How does a binder grip a surface where some residues offer little more than backbone? This site, on a DUF5615 domain-containing protein from Acidobacteriota, mixes glycine and alanine with bulky hydrophobic, polar and charged side chains. A nanobody must cover the greasy parts without stripping water from polar groups and leaving them unpartnered.

The target sequence: MRLLLDECVPKRLKQELLGHETKTVQDMGWAGITNGALLRLADGQFDALLTVDQGIEYQQNLSGLRIGVVVMRAPSNDVDDLRPLLPDVEQALAQVRPGEIAHV

The starting nanobody: QVQLAESGGGLVQPGGSLRLSCSASGGFSRLRYMGWYRQAPGKQRELVASIALRGGGITNYADSVKGRFTISRDNVEKRVYLEMNNLKPEDTAVYYCNAADRDVLYWGQGTQVTVSS

All structures and outcomes here come from computation, so they are plausible predictions that no experiment has checked. Residues are numbered sequentially along each chain, without an antibody numbering scheme. Each round alters the current lead, initially the starting nanobody, which the model cannot place reliably on the target.

What does p.Tyr33Trp do in CDR1?

Prediction: The effect is neutral. Tryptophan offers a larger aromatic face, but neither version docks convincingly, so we learn little about this position. The starting design stays.

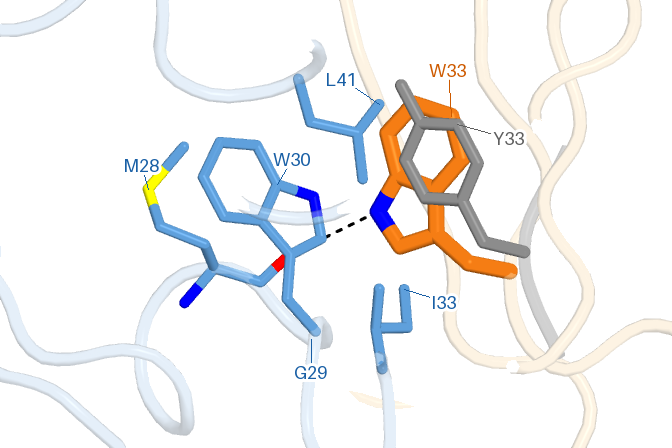
The p.Tyr33Trp replacement near target Met28, Gly29, Trp30, Ile33 and Leu41, with the old side chain gray, the new one orange and target residues blue. Throughout, dashed lines are the polar contacts of just the one model drawn; the text follows the consensus of the predictions, so the two can differ.

What about p.Arg30Ile + p.Arg54Val, in CDR1 and CDR2?

Prediction: The pair is tolerated, without gain. Two flexible positive side chains become branched hydrocarbons, yet the nanobody's placement remains uncertain. Neither is kept.

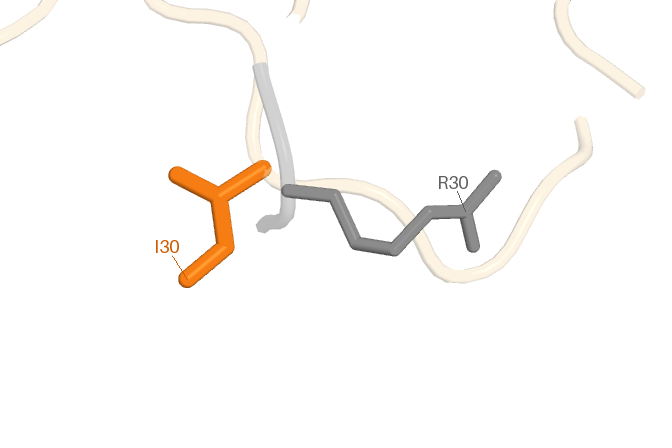
The p.Arg30Ile replacement, with no target residue close enough to draw.

How does p.Gly57Asp + p.Val104Asp fare?

Prediction: It is computed to be strongly favorable, and becomes the current lead. A credible complex now appears, in which CDR3 Asp104 forms a salt bridge with target Arg40, while CDR2 Asp57 has no lasting contact. Charge pairing is a plausible explanation, but neither replacement is tested alone, so the credit stays shared.

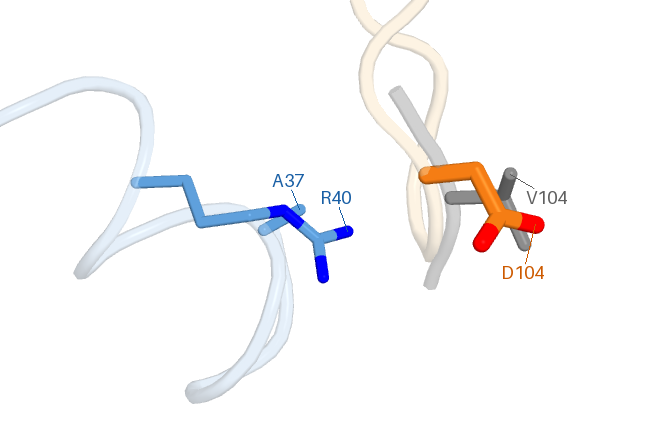
The p.Val104Asp replacement beside target Ala37 and Arg40.

What follows from p.Arg32His + p.Asp101Ser, in CDR1 and CDR3?

Prediction: The effect is negative, and the pair is dropped. Binder Arg32 hydrogen-bonds to the backbone of target Ala31 and rests against target Ile33; histidine instead meets target Gly32. Ser101 keeps only a faint touch on target Ile33. Elsewhere, binder Tyr33 loses its hydrogen bond to target Gln45, and the Asp104 salt bridge disappears.

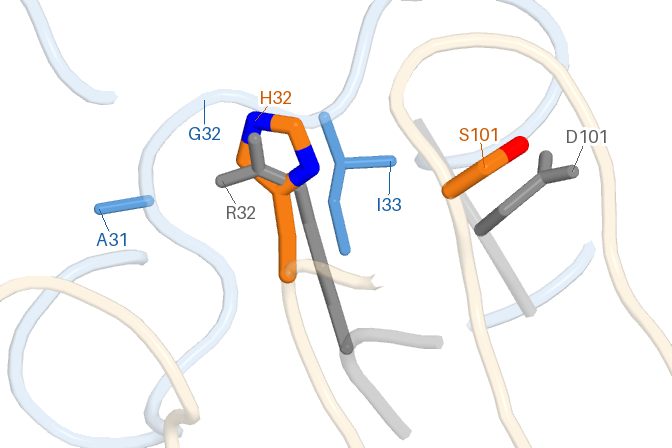
The p.Arg32His + p.Asp101Ser replacements near target Ala31, Gly32 and Ile33.

And p.Asp101Ser by itself?

Prediction: This is deleterious, so Asp101 stays. The same hydrogen bond and salt bridge vanish, meaning that histidine is not needed to explain the previous result. Aspartate only grazes target Ile33 and Ala37, and serine only Ile33, so the effect may be indirect, perhaps through the shape of CDR3.

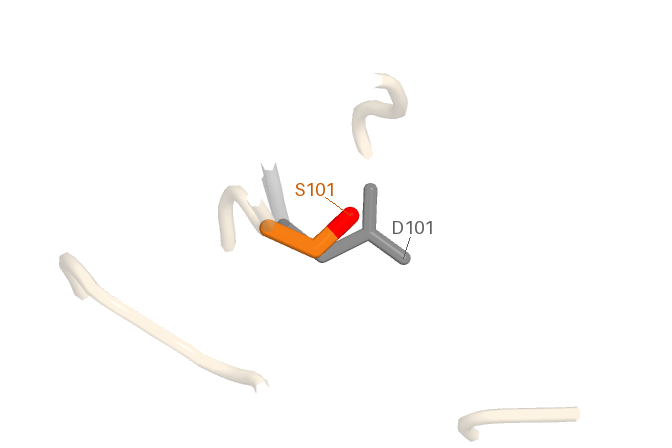
The p.Asp101Ser replacement, with no target residue within drawing range.

What happens with p.Ala52Tyr in CDR2?

Prediction: It is severely damaging and is discarded. Alanine's methyl group sits against target Gly29, whereas with tyrosine the model finds no dependable docking. Glycine lets a partner come very close to the backbone, which probably leaves no room here for a ring.

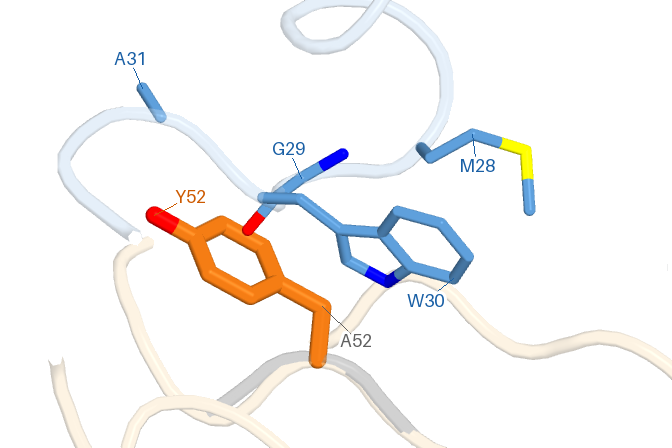
The p.Ala52Tyr variant laid onto the earlier design's pose, with target Met28, Gly29, Trp30 and Ala31.

How does CDR3 respond to p.Leu105Glu?

Prediction: The change is strongly unfavorable, and leucine remains. Leu105 lies against target Arg40 and Leu41; with glutamate, the complex is no longer well defined. An acid near arginine may sound attractive, but arginine also has a hydrocarbon stem. That stem and Leu41 probably make a greasy patch where burying a charge is costly.

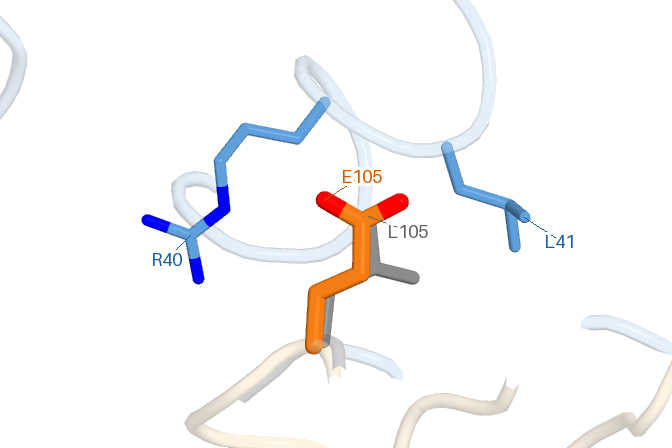
The p.Leu105Glu variant superimposed on the earlier design's pose, beside target Arg40 and Leu41.

What comes of p.Arg54Val + p.Gly55His in CDR2?

Prediction: The outcome is neutral. Valine sits more firmly against target Gly29 than arginine does, while histidine, like glycine, finds no steady partner. Binder Arg102 also gains a hydrogen bond to the backbone of target Gly32. These extra contacts bring no net advantage, and the current lead stands.

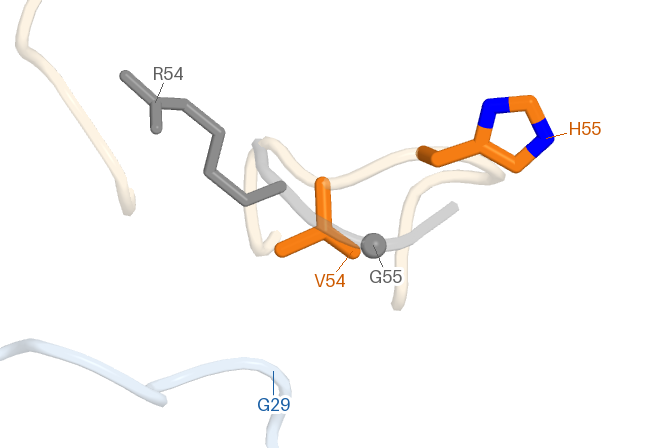
The p.Arg54Val + p.Gly55His replacements with target Gly29.

What is the effect of p.Tyr33Ser?

Prediction: It is highly deleterious and is not kept. Binder Tyr33 contacts target Trp30 and Leu41 and hydrogen-bonds to target Gln45. Serine retains a hydroxyl but merely brushes Trp30. New contacts elsewhere, from binder Gln44, Ile58 and Asn60 to target Arg66, Gly29 and Met28 respectively, do not compensate. The ring probably supplies both hydrophobic surface and the reach that its hydroxyl needs.

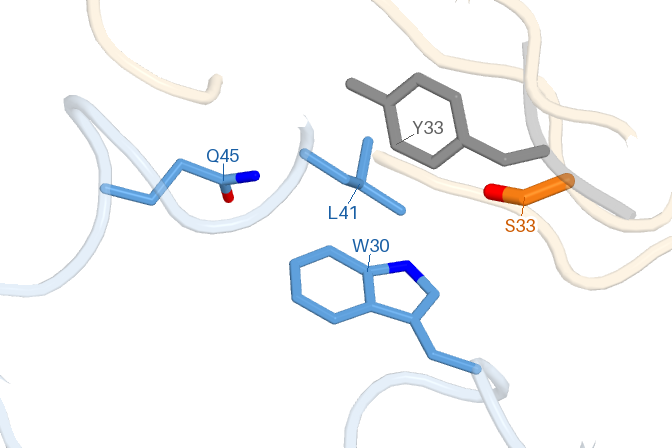
The p.Tyr33Ser replacement among target Trp30, Leu41 and Gln45.

Where does p.Tyr33Pro + p.Asp104Tyr take us?

Prediction: The effect is strongly negative, so the current lead is unchanged. No trustworthy complex remains. Proline removes the ring and hydroxyl that meet target Trp30, Leu41 and Gln45, while tyrosine removes the charge that pairs with target Arg40. Either loss could contribute.

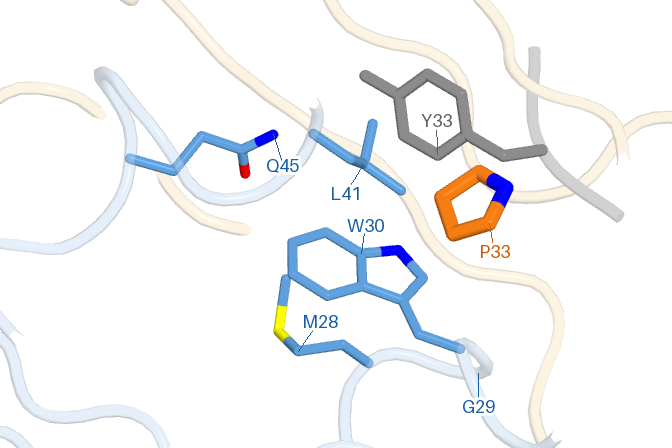
The p.Tyr33Pro replacement with target Met28, Gly29, Trp30, Leu41 and Gln45.

What does p.Arg32Tyr bring to CDR1?

Prediction: It is advantageous and is carried into the current lead. Arginine's hydrogen bond to the backbone of target Ala31 is gone, but tyrosine lies against both target Gly32 and Ile33. A flat, fairly rigid ring may suit this stretch better than a flexible charged chain, even at the cost of a hydrogen bond.

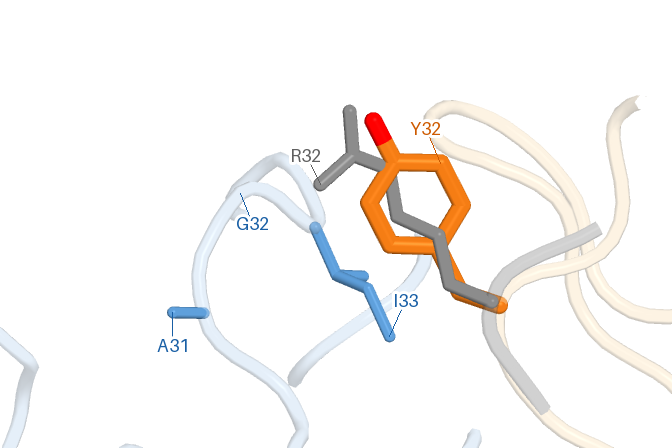
The p.Arg32Tyr replacement beside target Ala31, Gly32 and Ile33.

How about p.Tyr32Leu + p.Tyr33Asn?

Prediction: The pair is computed to be very unfavorable, and both tyrosines stay. Leucine still contacts target Gly32 and Ile33. Asparagine keeps target Trp30 and hydrogen-bonds to the backbone of target Gly29, but gives up Leu41 and Gln45. The Asp104 salt bridge also breaks, although binder Ile58, Asn60 and Leu105 gain contacts. The serine result makes position 33 the likelier culprit, without clearing leucine.

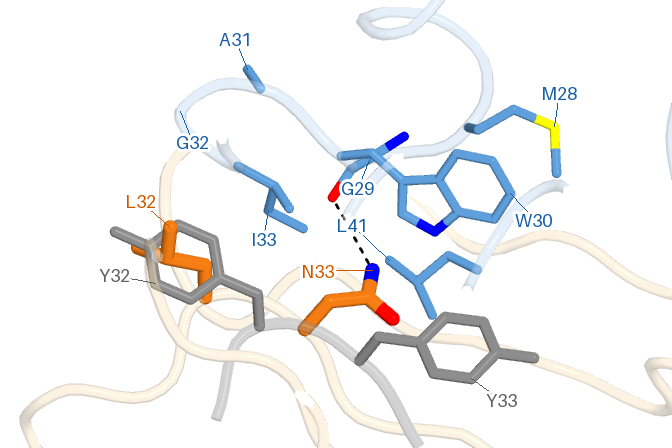
The p.Tyr32Leu + p.Tyr33Asn replacements with target Met28 through Ile33, and Leu41.

What does p.Asp101Thr do in CDR3?

Prediction: It is tolerated, with no advantage, and is not adopted. Threonine skims target Ile33 and Ala37 just as aspartate does. A negative charge therefore seems unnecessary here, though these faint contacts do not explain why serine fares worse.

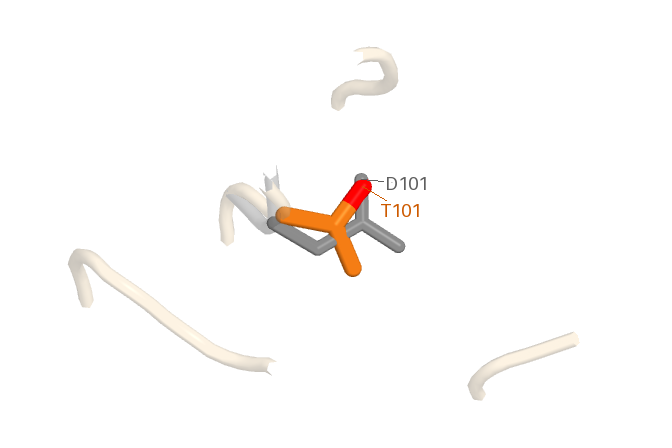
The p.Asp101Thr replacement, with no target residue near enough to show.

What results from p.Gly55Tyr + p.Ala100Val, in CDR2 and CDR3?

Prediction: The combination is beneficial and becomes the current lead. Where glycine has no stable contact, Tyr55 covers target Gly29 and Ala31 and hydrogen-bonds to the Ala31 backbone. Where alanine scarcely reaches target Leu41, Val100 nestles against both Ile33 and Leu41. Both seem to fill unused space, but this round cannot divide the credit.

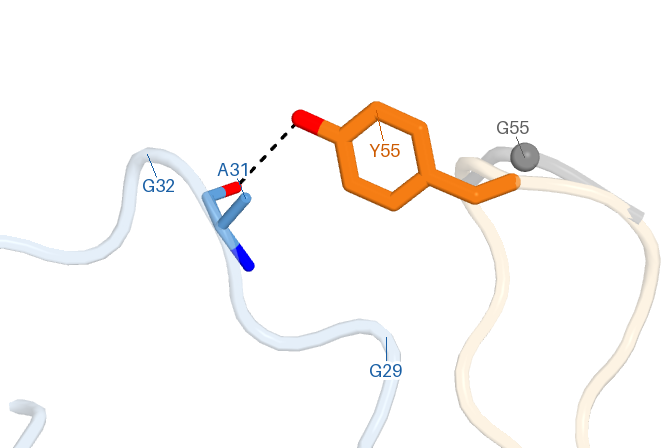
The p.Gly55Tyr replacement near target Gly29, Ala31 and Gly32.

What if we then make p.Tyr55Val?

Prediction: The effect is negative, and tyrosine is retained. Valine only grazes target Gly29, losing the contact and hydrogen bond with Ala31. Since Val100 is still present, this isolates a contribution from Tyr55. Its long ring and terminal hydroxyl apparently reach a surface that glycine, histidine and valine fail to engage.

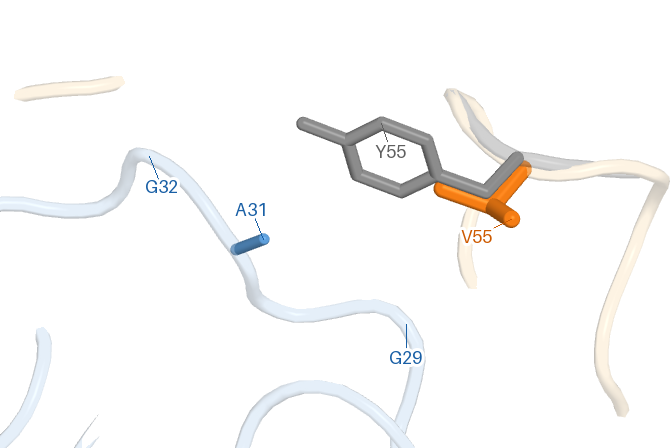
The p.Tyr55Val replacement with target Gly29, Ala31 and Gly32.

How does p.Asp101Thr behave with Tyr55 and Val100 in place?

Prediction: It is again neutral, and Asp101 stays. Both side chains make only glancing contact with target Ile33 and Ala37, consistent with a position at the margin of the interface.

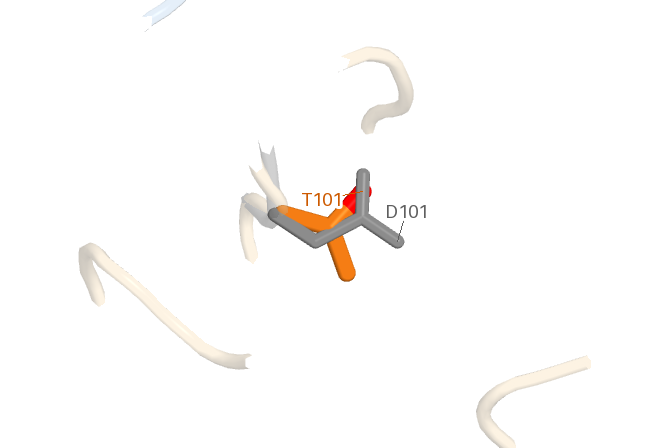
The p.Asp101Thr replacement in this background, with no target residue close enough to draw.

The best design overall carries p.Arg32Tyr + p.Gly55Tyr + p.Gly57Asp + p.Ala100Val + p.Val104Asp. It is predicted to be far more favorable than the start, although confidence in its interface is only moderate.

Its sequence: QVQLAESGGGLVQPGGSLRLSCSASGGFSRLYYMGWYRQAPGKQRELVASIALRYGDITNYADSVKGRFTISRDNVEKRVYLEMNNLKPEDTAVYYCNAVDRDDLYWGQGTQVTVSS

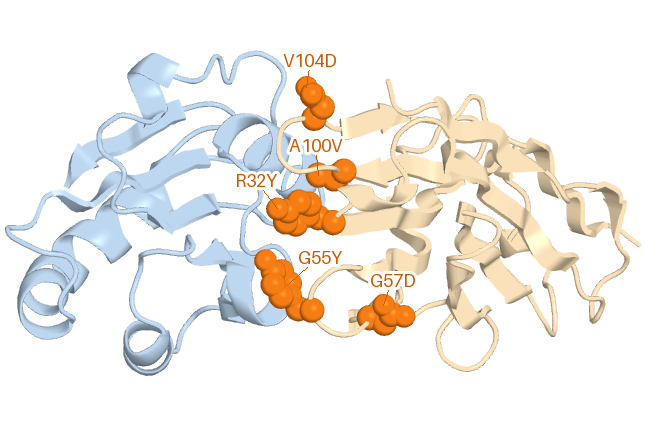
The whole final complex, with the target pale blue, the binder pale orange and side chains that differ from the start as orange spheres.

So what does this target want? The predictions favor tyrosines at binder positions 32 and 55, spread over the target loop from Gly29 to Ile33, and at position 33, bridging target Trp30, Leu41 and Gln45. They favor a small residue at 52 and hydrophobic leucine at 105, against target Arg40 and Leu41. Val100 fits against target Ile33 and Leu41, though its separate value is untested.

Around this core, binder Arg102 and Asp103 hydrogen-bond to target Thr34, framework Tyr37 and Leu47 meet target Gln45, and Ile58 contacts target Met28; none is probed by replacement. Asp57 and Asp104 arrive together with a large predicted gain, but the salt bridge to target Arg40 is not among the final model's contacts, so it should not be treated as essential.

The predictions argue against a bulky ring at 52, an acid at 105, a short side chain at 33, valine in place of Tyr55, and serine at 101, where aspartate and threonine serve about equally well.